Engineer: The target is restriction endonuclease subunit R from Bacteroidota.

Target sequence: MIKLNLPGYNIKTKRESGKEFIWDIVRKKFLVLTPEEYVRQNFIRYLIHDLNYPASLINIEGGLKVNVRQKRSDALVYRQGNPFMLIECKAPEVKITKEVFEQAAMYNKTIGAKYLMLTNGLNHFCFQVNADGQYQPHQGFPDYK

Starting minibinder: QKFSDDDVWILKLTMKMFGVDPESKEEVKEVLKDPKLIKKMAKQAGMTPEELKELIKEYKESL

Structure prediction before any mutation:
């Protein structure tokens, strides 16, 4: 496993039928271990354990069905019943580019989260969405409180 | 052309995240004088400090 730019977490894994699995702390089940899922599970633990985001307000189930061939496995944080942060995770070998941002921002038009987080586990970019619908780079990570 | 358009996009984004106006030649120039800031920005941008310095120098000349 590549070392991420996140604190080290002891994540439960298992091997079954020649496949590796990783524990999803939110849905409390094992998922197939992929580089992207490794990033997602570590990033979510950072939010919960280091930034005190409540685990019960993080949803990882697939996003909206835009069409039958497109599903997203983004994490979505809620606050006070509203979308607070949409988290787009990529595998560490995937470079965060302007195109990645534009696609995530397009999806966020449907979601309406106040913050957009892009991460490949090595680089983390946070954007705040203003009242005008413009994305402003945010220094650091938003406090949940 | 050693640096791509995405590298420039990442640089401008990183500058904004650290409160540096990427359109101000003076502010961009001041970044080069601050090794602590360069280290922090390089980590954010996924580059070495040496790579970031070179990118900033090339970008500054385009202003």
């Amino acid at each position: 496993m590549i070392k991420l730019n996140l604190p080290g977490y002891n994540i439960k894994t298992k091997r079954e039928s020649g496949k590796e699995f990783i524990w999803d702390i939110v849905r409390k089940k094992f998922l197939v271990l992929t580089p992207e899922e490794y990033v997602r599970q570590n990033f979510i633990r950072y939010l919960i354990h280091d930034l005190n985001y409540p685990a019960s307000l993080i949803n990882i189930e697939g996003g909206l069905k835009v069409n039958v061939r497109q599903k997203r496995s983004d994490a979505l944080v809620y606050r006070q019943g509203n979308p607070f942060m949409l988290i787009e995770c990529k595998a560490p070998e995937v470079k965060i580019t302007k195109e990645v941002f534009e696609q995530a921002a397009m999806y966020n038009k449907t979601i309406g989260a106040k913050y957009l987080m892009l991460t490949n586990g090595l680089n983390h970019f946070c954007f705040q969405v203003n009242a005008d619908g413009q994305y402003q780079p945010h220094q650091g990570f938003p406090d949940y409180k | 052309q050693k640096f791509s358009d995405d590298d420039v996009w990442i640089l401008k984004l990183t500058m904004k995240m650290f409160g540096v106006d990427p359109e101000s030649k003076e502010e961009v120039k001041e970044v080069l004088k601050d090794p602590k800031l360069i280290k922090k920005m390089a980590k954010q941008a996924g580059m070495t400090p040496e790579e970031l310095k070179e990118l900033i120098k090339e970008y500054k000349e385009s202003l």

Analyst: All structures and outcomes here are computed from a structural model, so they are plausible but unconfirmed by measurement.

Engineer: What does K43E+E54D do to the binder?

Analyst: Lys43, in helix 3, grazes the target's Asn5 and Asn123, while Glu54, in helix 4, has no lasting contact. The prediction is essentially unchanged, so the start remains the working design. Glu43 still brushes Asn123 and Asp54 stays off the target, suggesting that neither side chain matters much here.

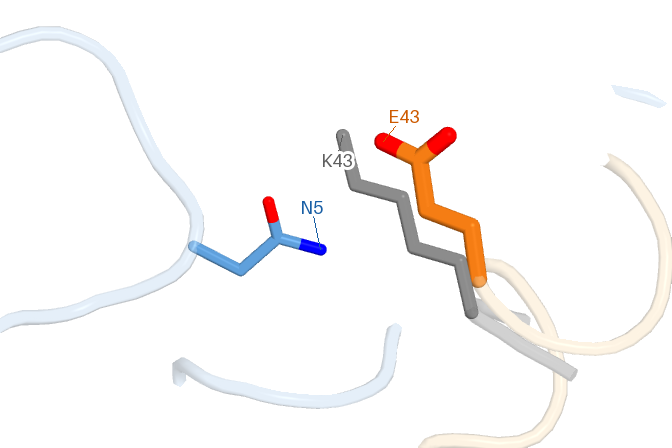
K43E beside target Asn5, with the old side chain in gray, the new one in orange and target residues in blue. Here and below, any dashes link polar atoms that lie close in one sampled model; the text follows the consensus of the predictions, so the two can differ.

Engineer: What about K39A, also in helix 3?

Analyst: Lys39 makes no consistent contact with the target. There is no clear predicted gain or loss, and the mutation is left out. Ala39 makes no consistent contact either. The binder's Gln44 loses a backbone hydrogen bond to target Asn123, apparently at little cost.

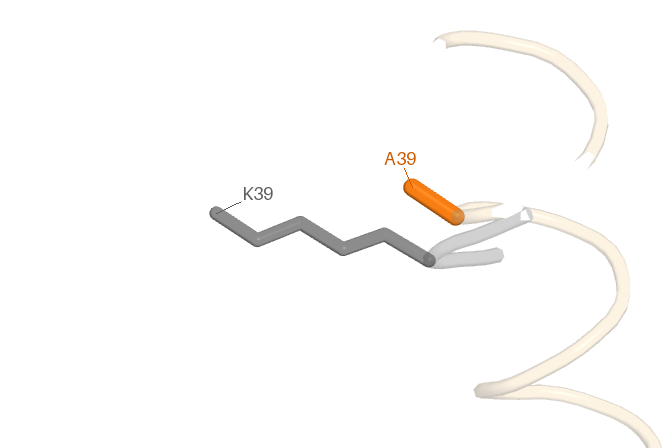
K39A, with no target residue near enough to draw.

Engineer: How does D6E fare?

Analyst: Asp6, in helix 1, rests against target Thr97 and hydrogen-bonds to the backbone of Lys98. This is a predicted loss, so Asp6 stays. The mutant cannot be placed reliably on the target. Glutamate keeps the charge but adds a methylene group, which may spoil the reach of that hydrogen bond.

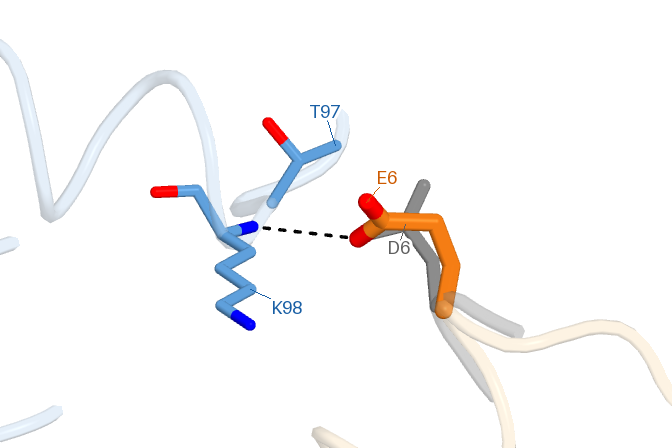
D6E beside target Thr97 and Lys98.

Engineer: And F18K?

Analyst: Phe18, at the end of helix 1, only skims target Gln139. The mutant gives a predicted gain and becomes the working design. Lys18 touches Gln139 just as lightly, while the binder's Gln44 now leans on target Phe125. The binder may settle a little differently, but the contacts at position 18 do not explain the gain.

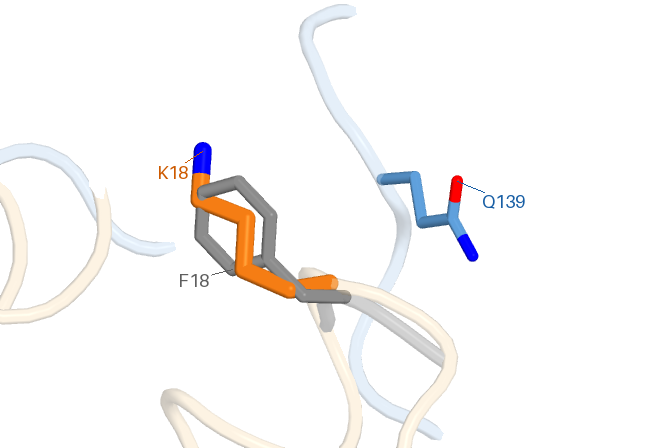
F18K next to target Gln139.

Engineer: What happens with K16Q?

Analyst: Lys16, in helix 1, lies against target Pro137. The prediction holds level, and lysine is retained. Gln16 meets the same proline, so this contact probably does not need a positive charge.

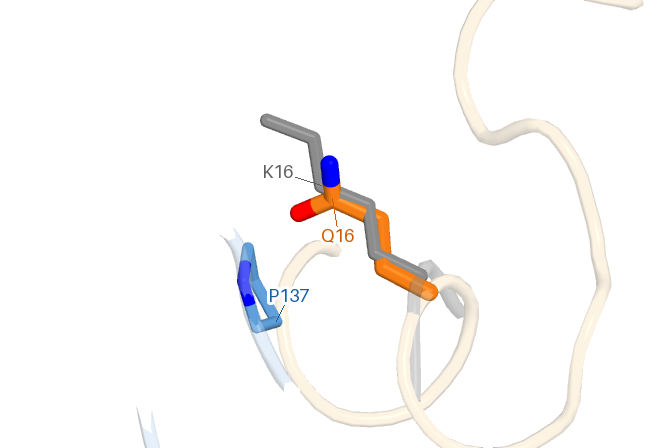
K16Q alongside target Pro137.

Engineer: What comes of W9Q+G19H?

Analyst: Trp9, in helix 1, covers the target's Thr97, Lys98 and Phe101, and Gly19, in the following loop, brushes target Gln139. The pair brings a large predicted loss and is dropped. No dependable binding arrangement emerges. Removing the broad indole ring from Phe101 is a plausible cause, but the effects of the two mutations cannot be separated.

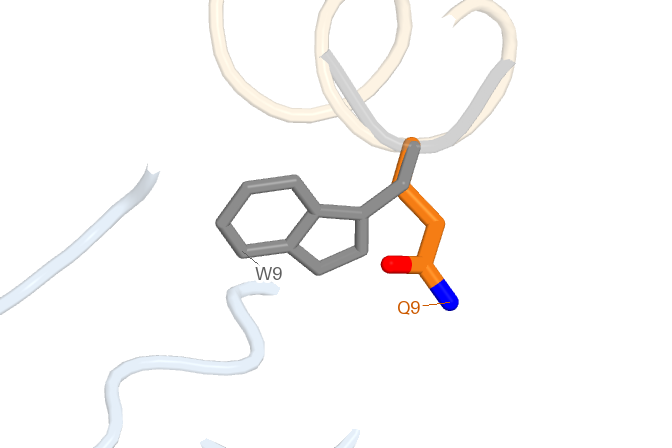
W9Q, with the old binder laid onto the new pose and no target residue close enough to show.

Engineer: How about L13V+Q44T?

Analyst: Leu13, in helix 1, sits on the target's Phe125, Phe127 and Pro137. Gln44, in helix 3, touches Phe125, hydrogen-bonds to the backbone of target His124 and makes a backbone hydrogen bond to Asn123. Together the mutations leave the prediction about even, and neither is adopted. Val13 keeps leucine's partners, Thr44 keeps only the Asn123 bond, and the binder's Ile10 comes away from Phe125. Both mutations could be harmless, or they could offset each other.

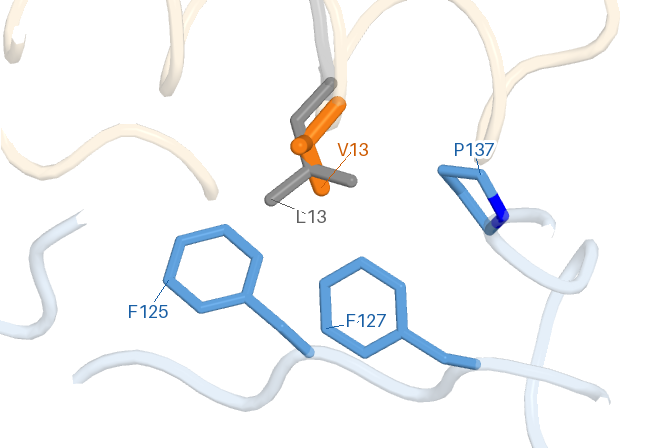
L13V among target Phe125, Phe127 and Pro137.

Engineer: What does D6I do?

Analyst: It replaces the aspartate that meets target Thr97 and bonds to the Lys98 backbone. The predicted loss is large, and Asp6 stays. The mutant's placement is uncertain. Isoleucine's side chain cannot accept a hydrogen bond, and with glutamate also losing, the site seems to need a group that is both short and polar.

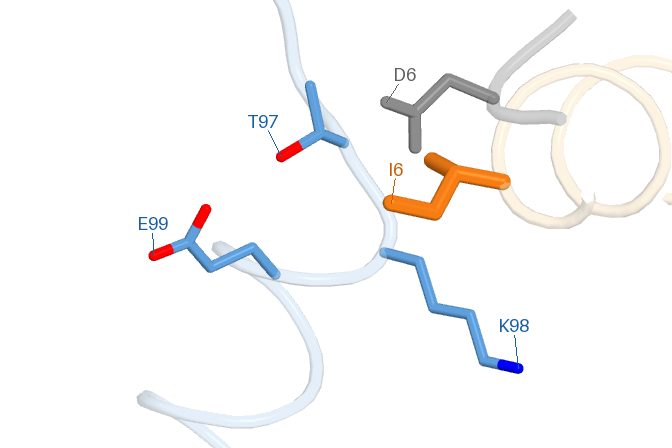
D6I with target Thr97, Lys98 and Glu99.

Engineer: And L13R?

Analyst: Leu13 occupies the target patch formed by Phe125, Phe127 and Pro137. A large predicted loss follows, so the mutant is discarded. The model finds no convincing way to seat it, probably because a long, charged side chain is costly to bury against those nonpolar rings.

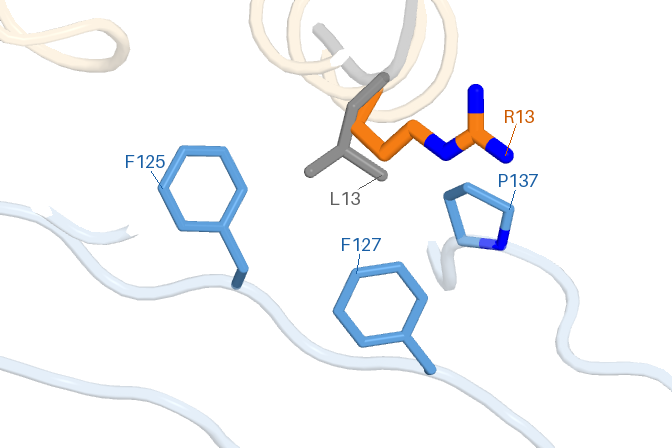
L13R with target Phe125, Phe127 and Pro137.

Engineer: Where does Q44M lead?

Analyst: Gln44 has hydrogen bonds with target Asn123 and His124 and leans on Phe125. Methionine produces a predicted loss and is not kept. Met44 only grazes Asn123 and Phe125. Elsewhere in the binder, Lys43 loses a backbone hydrogen bond to Asn123 and Met17 gains one to target Gln139. That new bond apparently cannot make up for the polar contacts lost from helix 3.

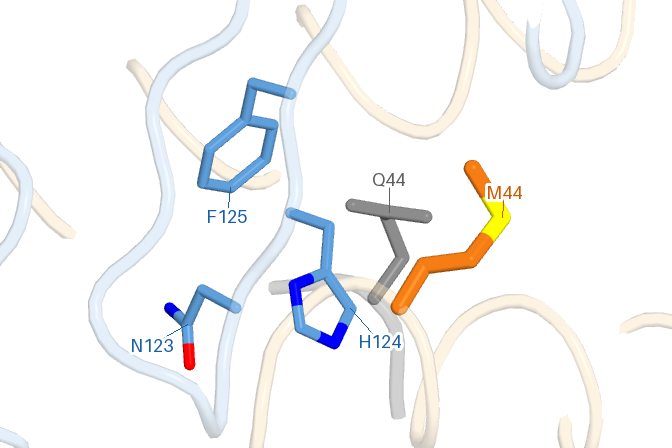
Q44M beside target Asn123, His124 and Phe125.

Engineer: What is the effect of I10Q?

Analyst: Ile10, in helix 1, presses on target Phe125. The result is a large predicted loss, so isoleucine remains. The mutant has no trustworthy bound position, and a polar amide is likely a poor substitute for hydrocarbon against that aromatic ring.

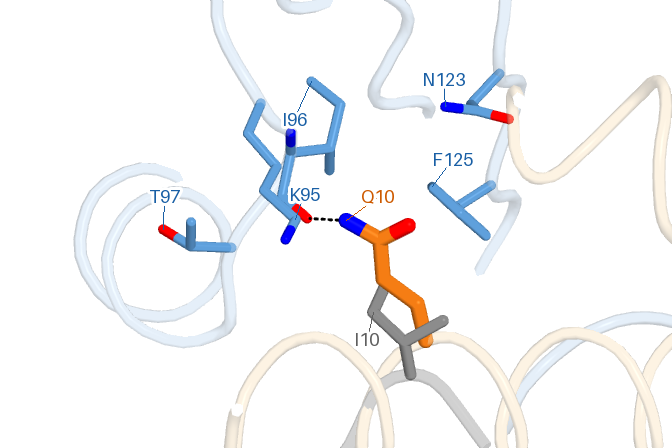
I10Q with target Lys95, Ile96, Thr97, Asn123 and Phe125.

Engineer: What about Q44T by itself?

Analyst: Gln44 again starts out engaging target Asn123, His124 and Phe125. Alone, this mutation is a predicted loss and is set aside. Thr44 makes only glancing contact with Asn123 and Phe125, and the binder's Lys43 loses its backbone bond to Asn123. Threonine is polar, but probably too short to reach the His124 backbone.

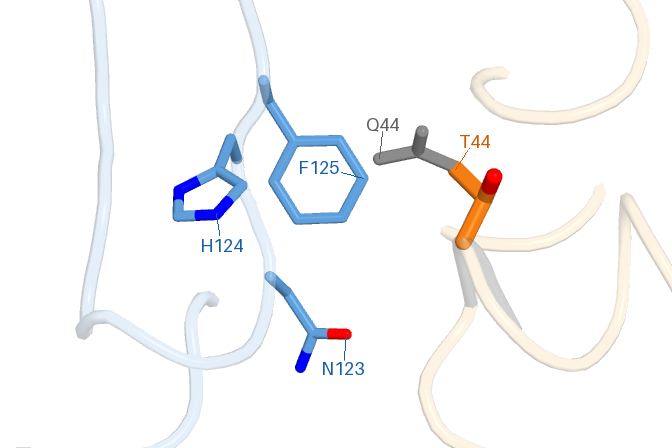
Q44T beside target Asn123, His124 and Phe125.

Engineer: How does G19Y turn out?

Analyst: Gly19 hardly reaches target Gln139 from its loop. Tyrosine gives a predicted loss, so glycine stays. Tyr19 lies against Gln139 and hydrogen-bonds to it, but the backbone bond from binder Lys43 to target Asn123 disappears. The loop may depend on backbone angles that glycine adopts easily, with the strain outweighing the added contacts.

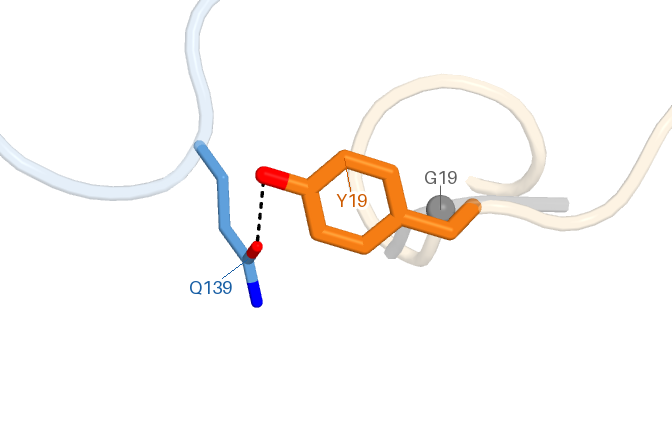
G19Y next to target Gln139.

Engineer: And L13V by itself?

Analyst: Leu13 contacts target Phe125, Phe127 and Pro137. Valine yields a predicted gain and joins Lys18 in the working design. Its partners are the same, so the contacts give no clear reason, though a smaller nonpolar side chain may fit more comfortably. This gain probably masked the cost of Q44T when the two were paired.

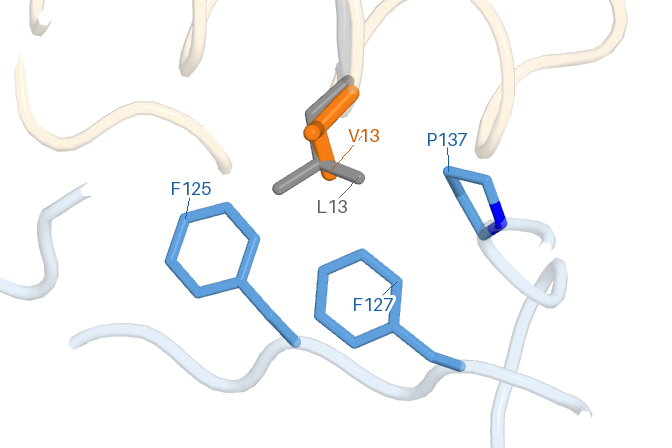
L13V facing target Phe125, Phe127 and Pro137.

Engineer: What does K16F give?

Analyst: Lys16 runs alongside target Pro137. The mutant shows a large predicted loss and is rejected. Phe16 touches both Pro137 and the neighboring Gln136, so lost contacts are not the explanation. A rigid, nonpolar ring may suit this spot less well than flexible, polar-tipped lysine or glutamine.

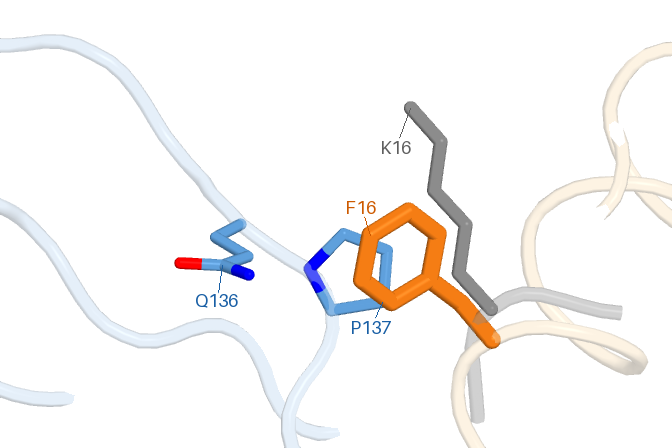
K16F with target Gln136 and Pro137.

Engineer: How about I10L+M41L?

Analyst: Ile10 rests on target Phe125, while Met41, in helix 3, has no persistent contact. The prediction barely moves, and the working design stands. Leu10 still meets Phe125 and Leu41 stays clear of the target. Taken with I10Q, this suggests that nonpolar character matters more than exact branching at position 10.

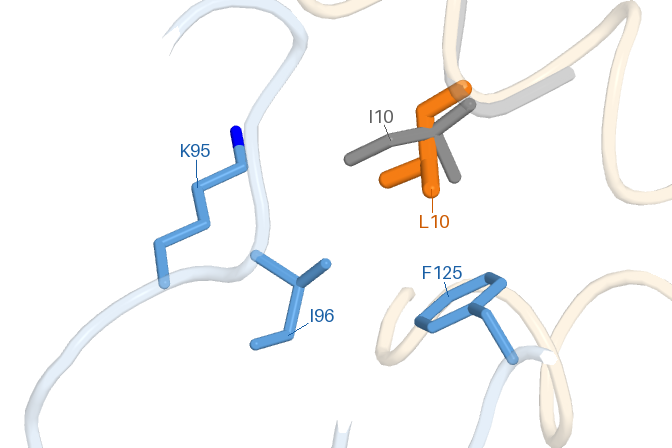
I10L with target Lys95, Ile96 and Phe125.

Engineer: What does K16Q do now that the binder carries Val13?

Analyst: Lys16 still sits against target Pro137. Once more there is no appreciable predicted change, so lysine stays. Gln16 preserves the contact, likely through the methylene groups that both side chains offer.

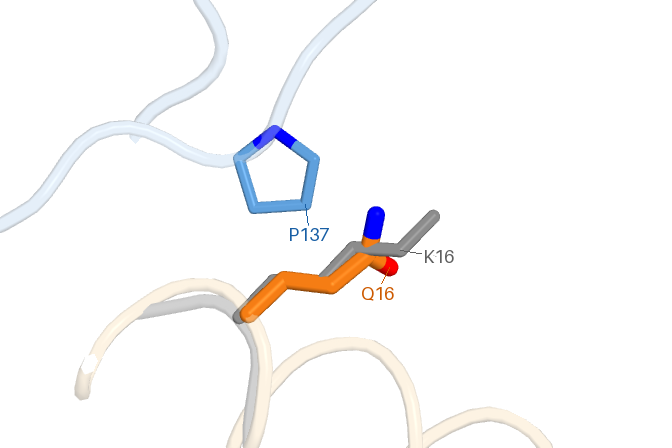
K16Q next to target Pro137.

Engineer: What happens with K18Y+E61N?

Analyst: Lys18 lightly touches target Gln139, and Glu61, in helix 4, has no regular partner on the target. A predicted gain makes this the working design. Tyr18 settles against Gln139, Asn61 remains out of contact, and the binder's Gln44 gives up its backbone bond to target Asn123. The ring's fuller contact is a possible cause, but neither mutation appears alone, so the credit belongs to the pair.

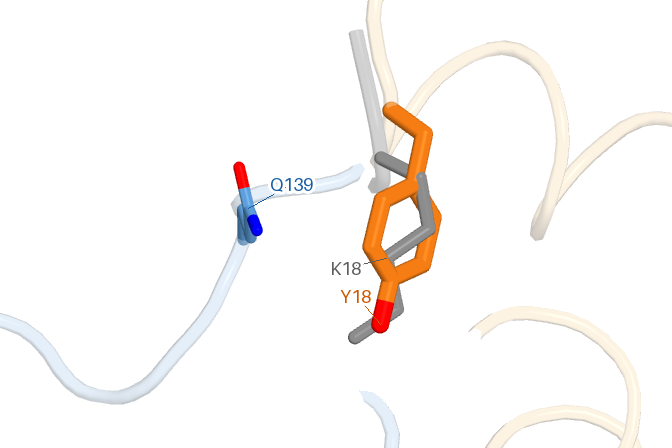
K18Y beside target Gln139.

Engineer: And Q44R?

Analyst: In the working design, Gln44 hydrogen-bonds to the backbone of target His124. Arginine causes a large predicted loss and is not adopted. Arg44 bonds to the backbones of target His124, His138 and Gln139, and binder Met17 now meets Gln139. However, binder Asp6 loses its bond to target Lys98. Accommodating the longer side chain may shift the binder at the expense of that sensitive contact.

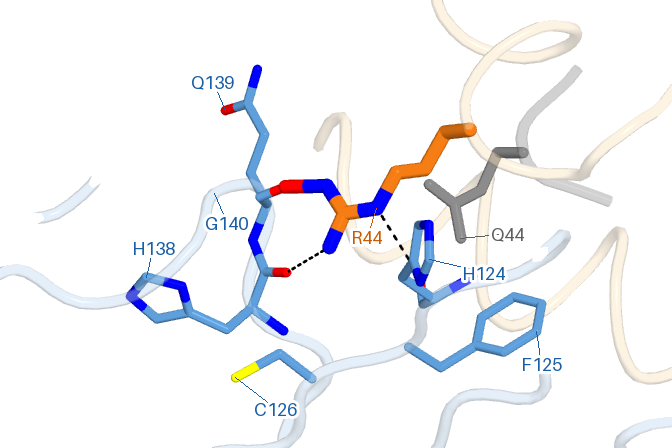
Q44R with target His124, Phe125, Cys126, His138, Gln139 and Gly140.

Engineer: Which design comes out best overall?

Analyst: The one carrying L13V+F18Y+E61N, with Tyr18 reached by way of lysine. It is a large predicted gain over the start, and its interface is modelled with confidence.

Final sequence: QKFSDDDVWILKVTMKMYGVDPESKEEVKEVLKDPKLIKKMAKQAGMTPEELKELIKEYKNSL

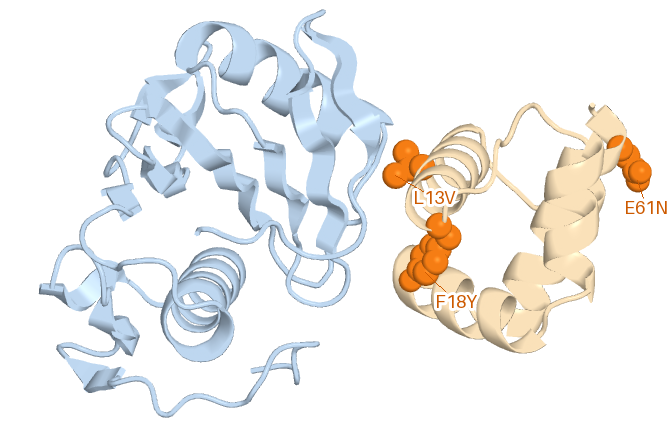
The whole final complex, with the target in pale blue, the binder in pale orange and side chains that differ from the start as orange spheres.

Engineer: What does this target want from a binder?

Analyst: The predictions favor a nonpolar face on helix 1. The binder's Trp9 covers target Thr97, Lys98, Phe101 and Phe127, while its Ile10, Val13 and Met17 share the target patch around Phe125 and Pro137. Position 10 appears to accept isoleucine or leucine, and position 13 does best with valine. Glutamine at 10 and arginine at 13 are strongly disfavored, as is W9Q+G19H.

They also favor hydrogen bonds of suitable reach to the target's backbone, from binder Asp6 to Lys98 and from binder Gln44 to His124. Every single replacement tried at either position is a predicted loss. Around this core, the model prefers lysine or glutamine to phenylalanine at binder position 16, Tyr18 in company with Asn61, and glycine to tyrosine at 19. Extra contacts alone are a poor guide, since Phe16, Tyr19 and Arg44 all touch more of the target and all bring predicted losses.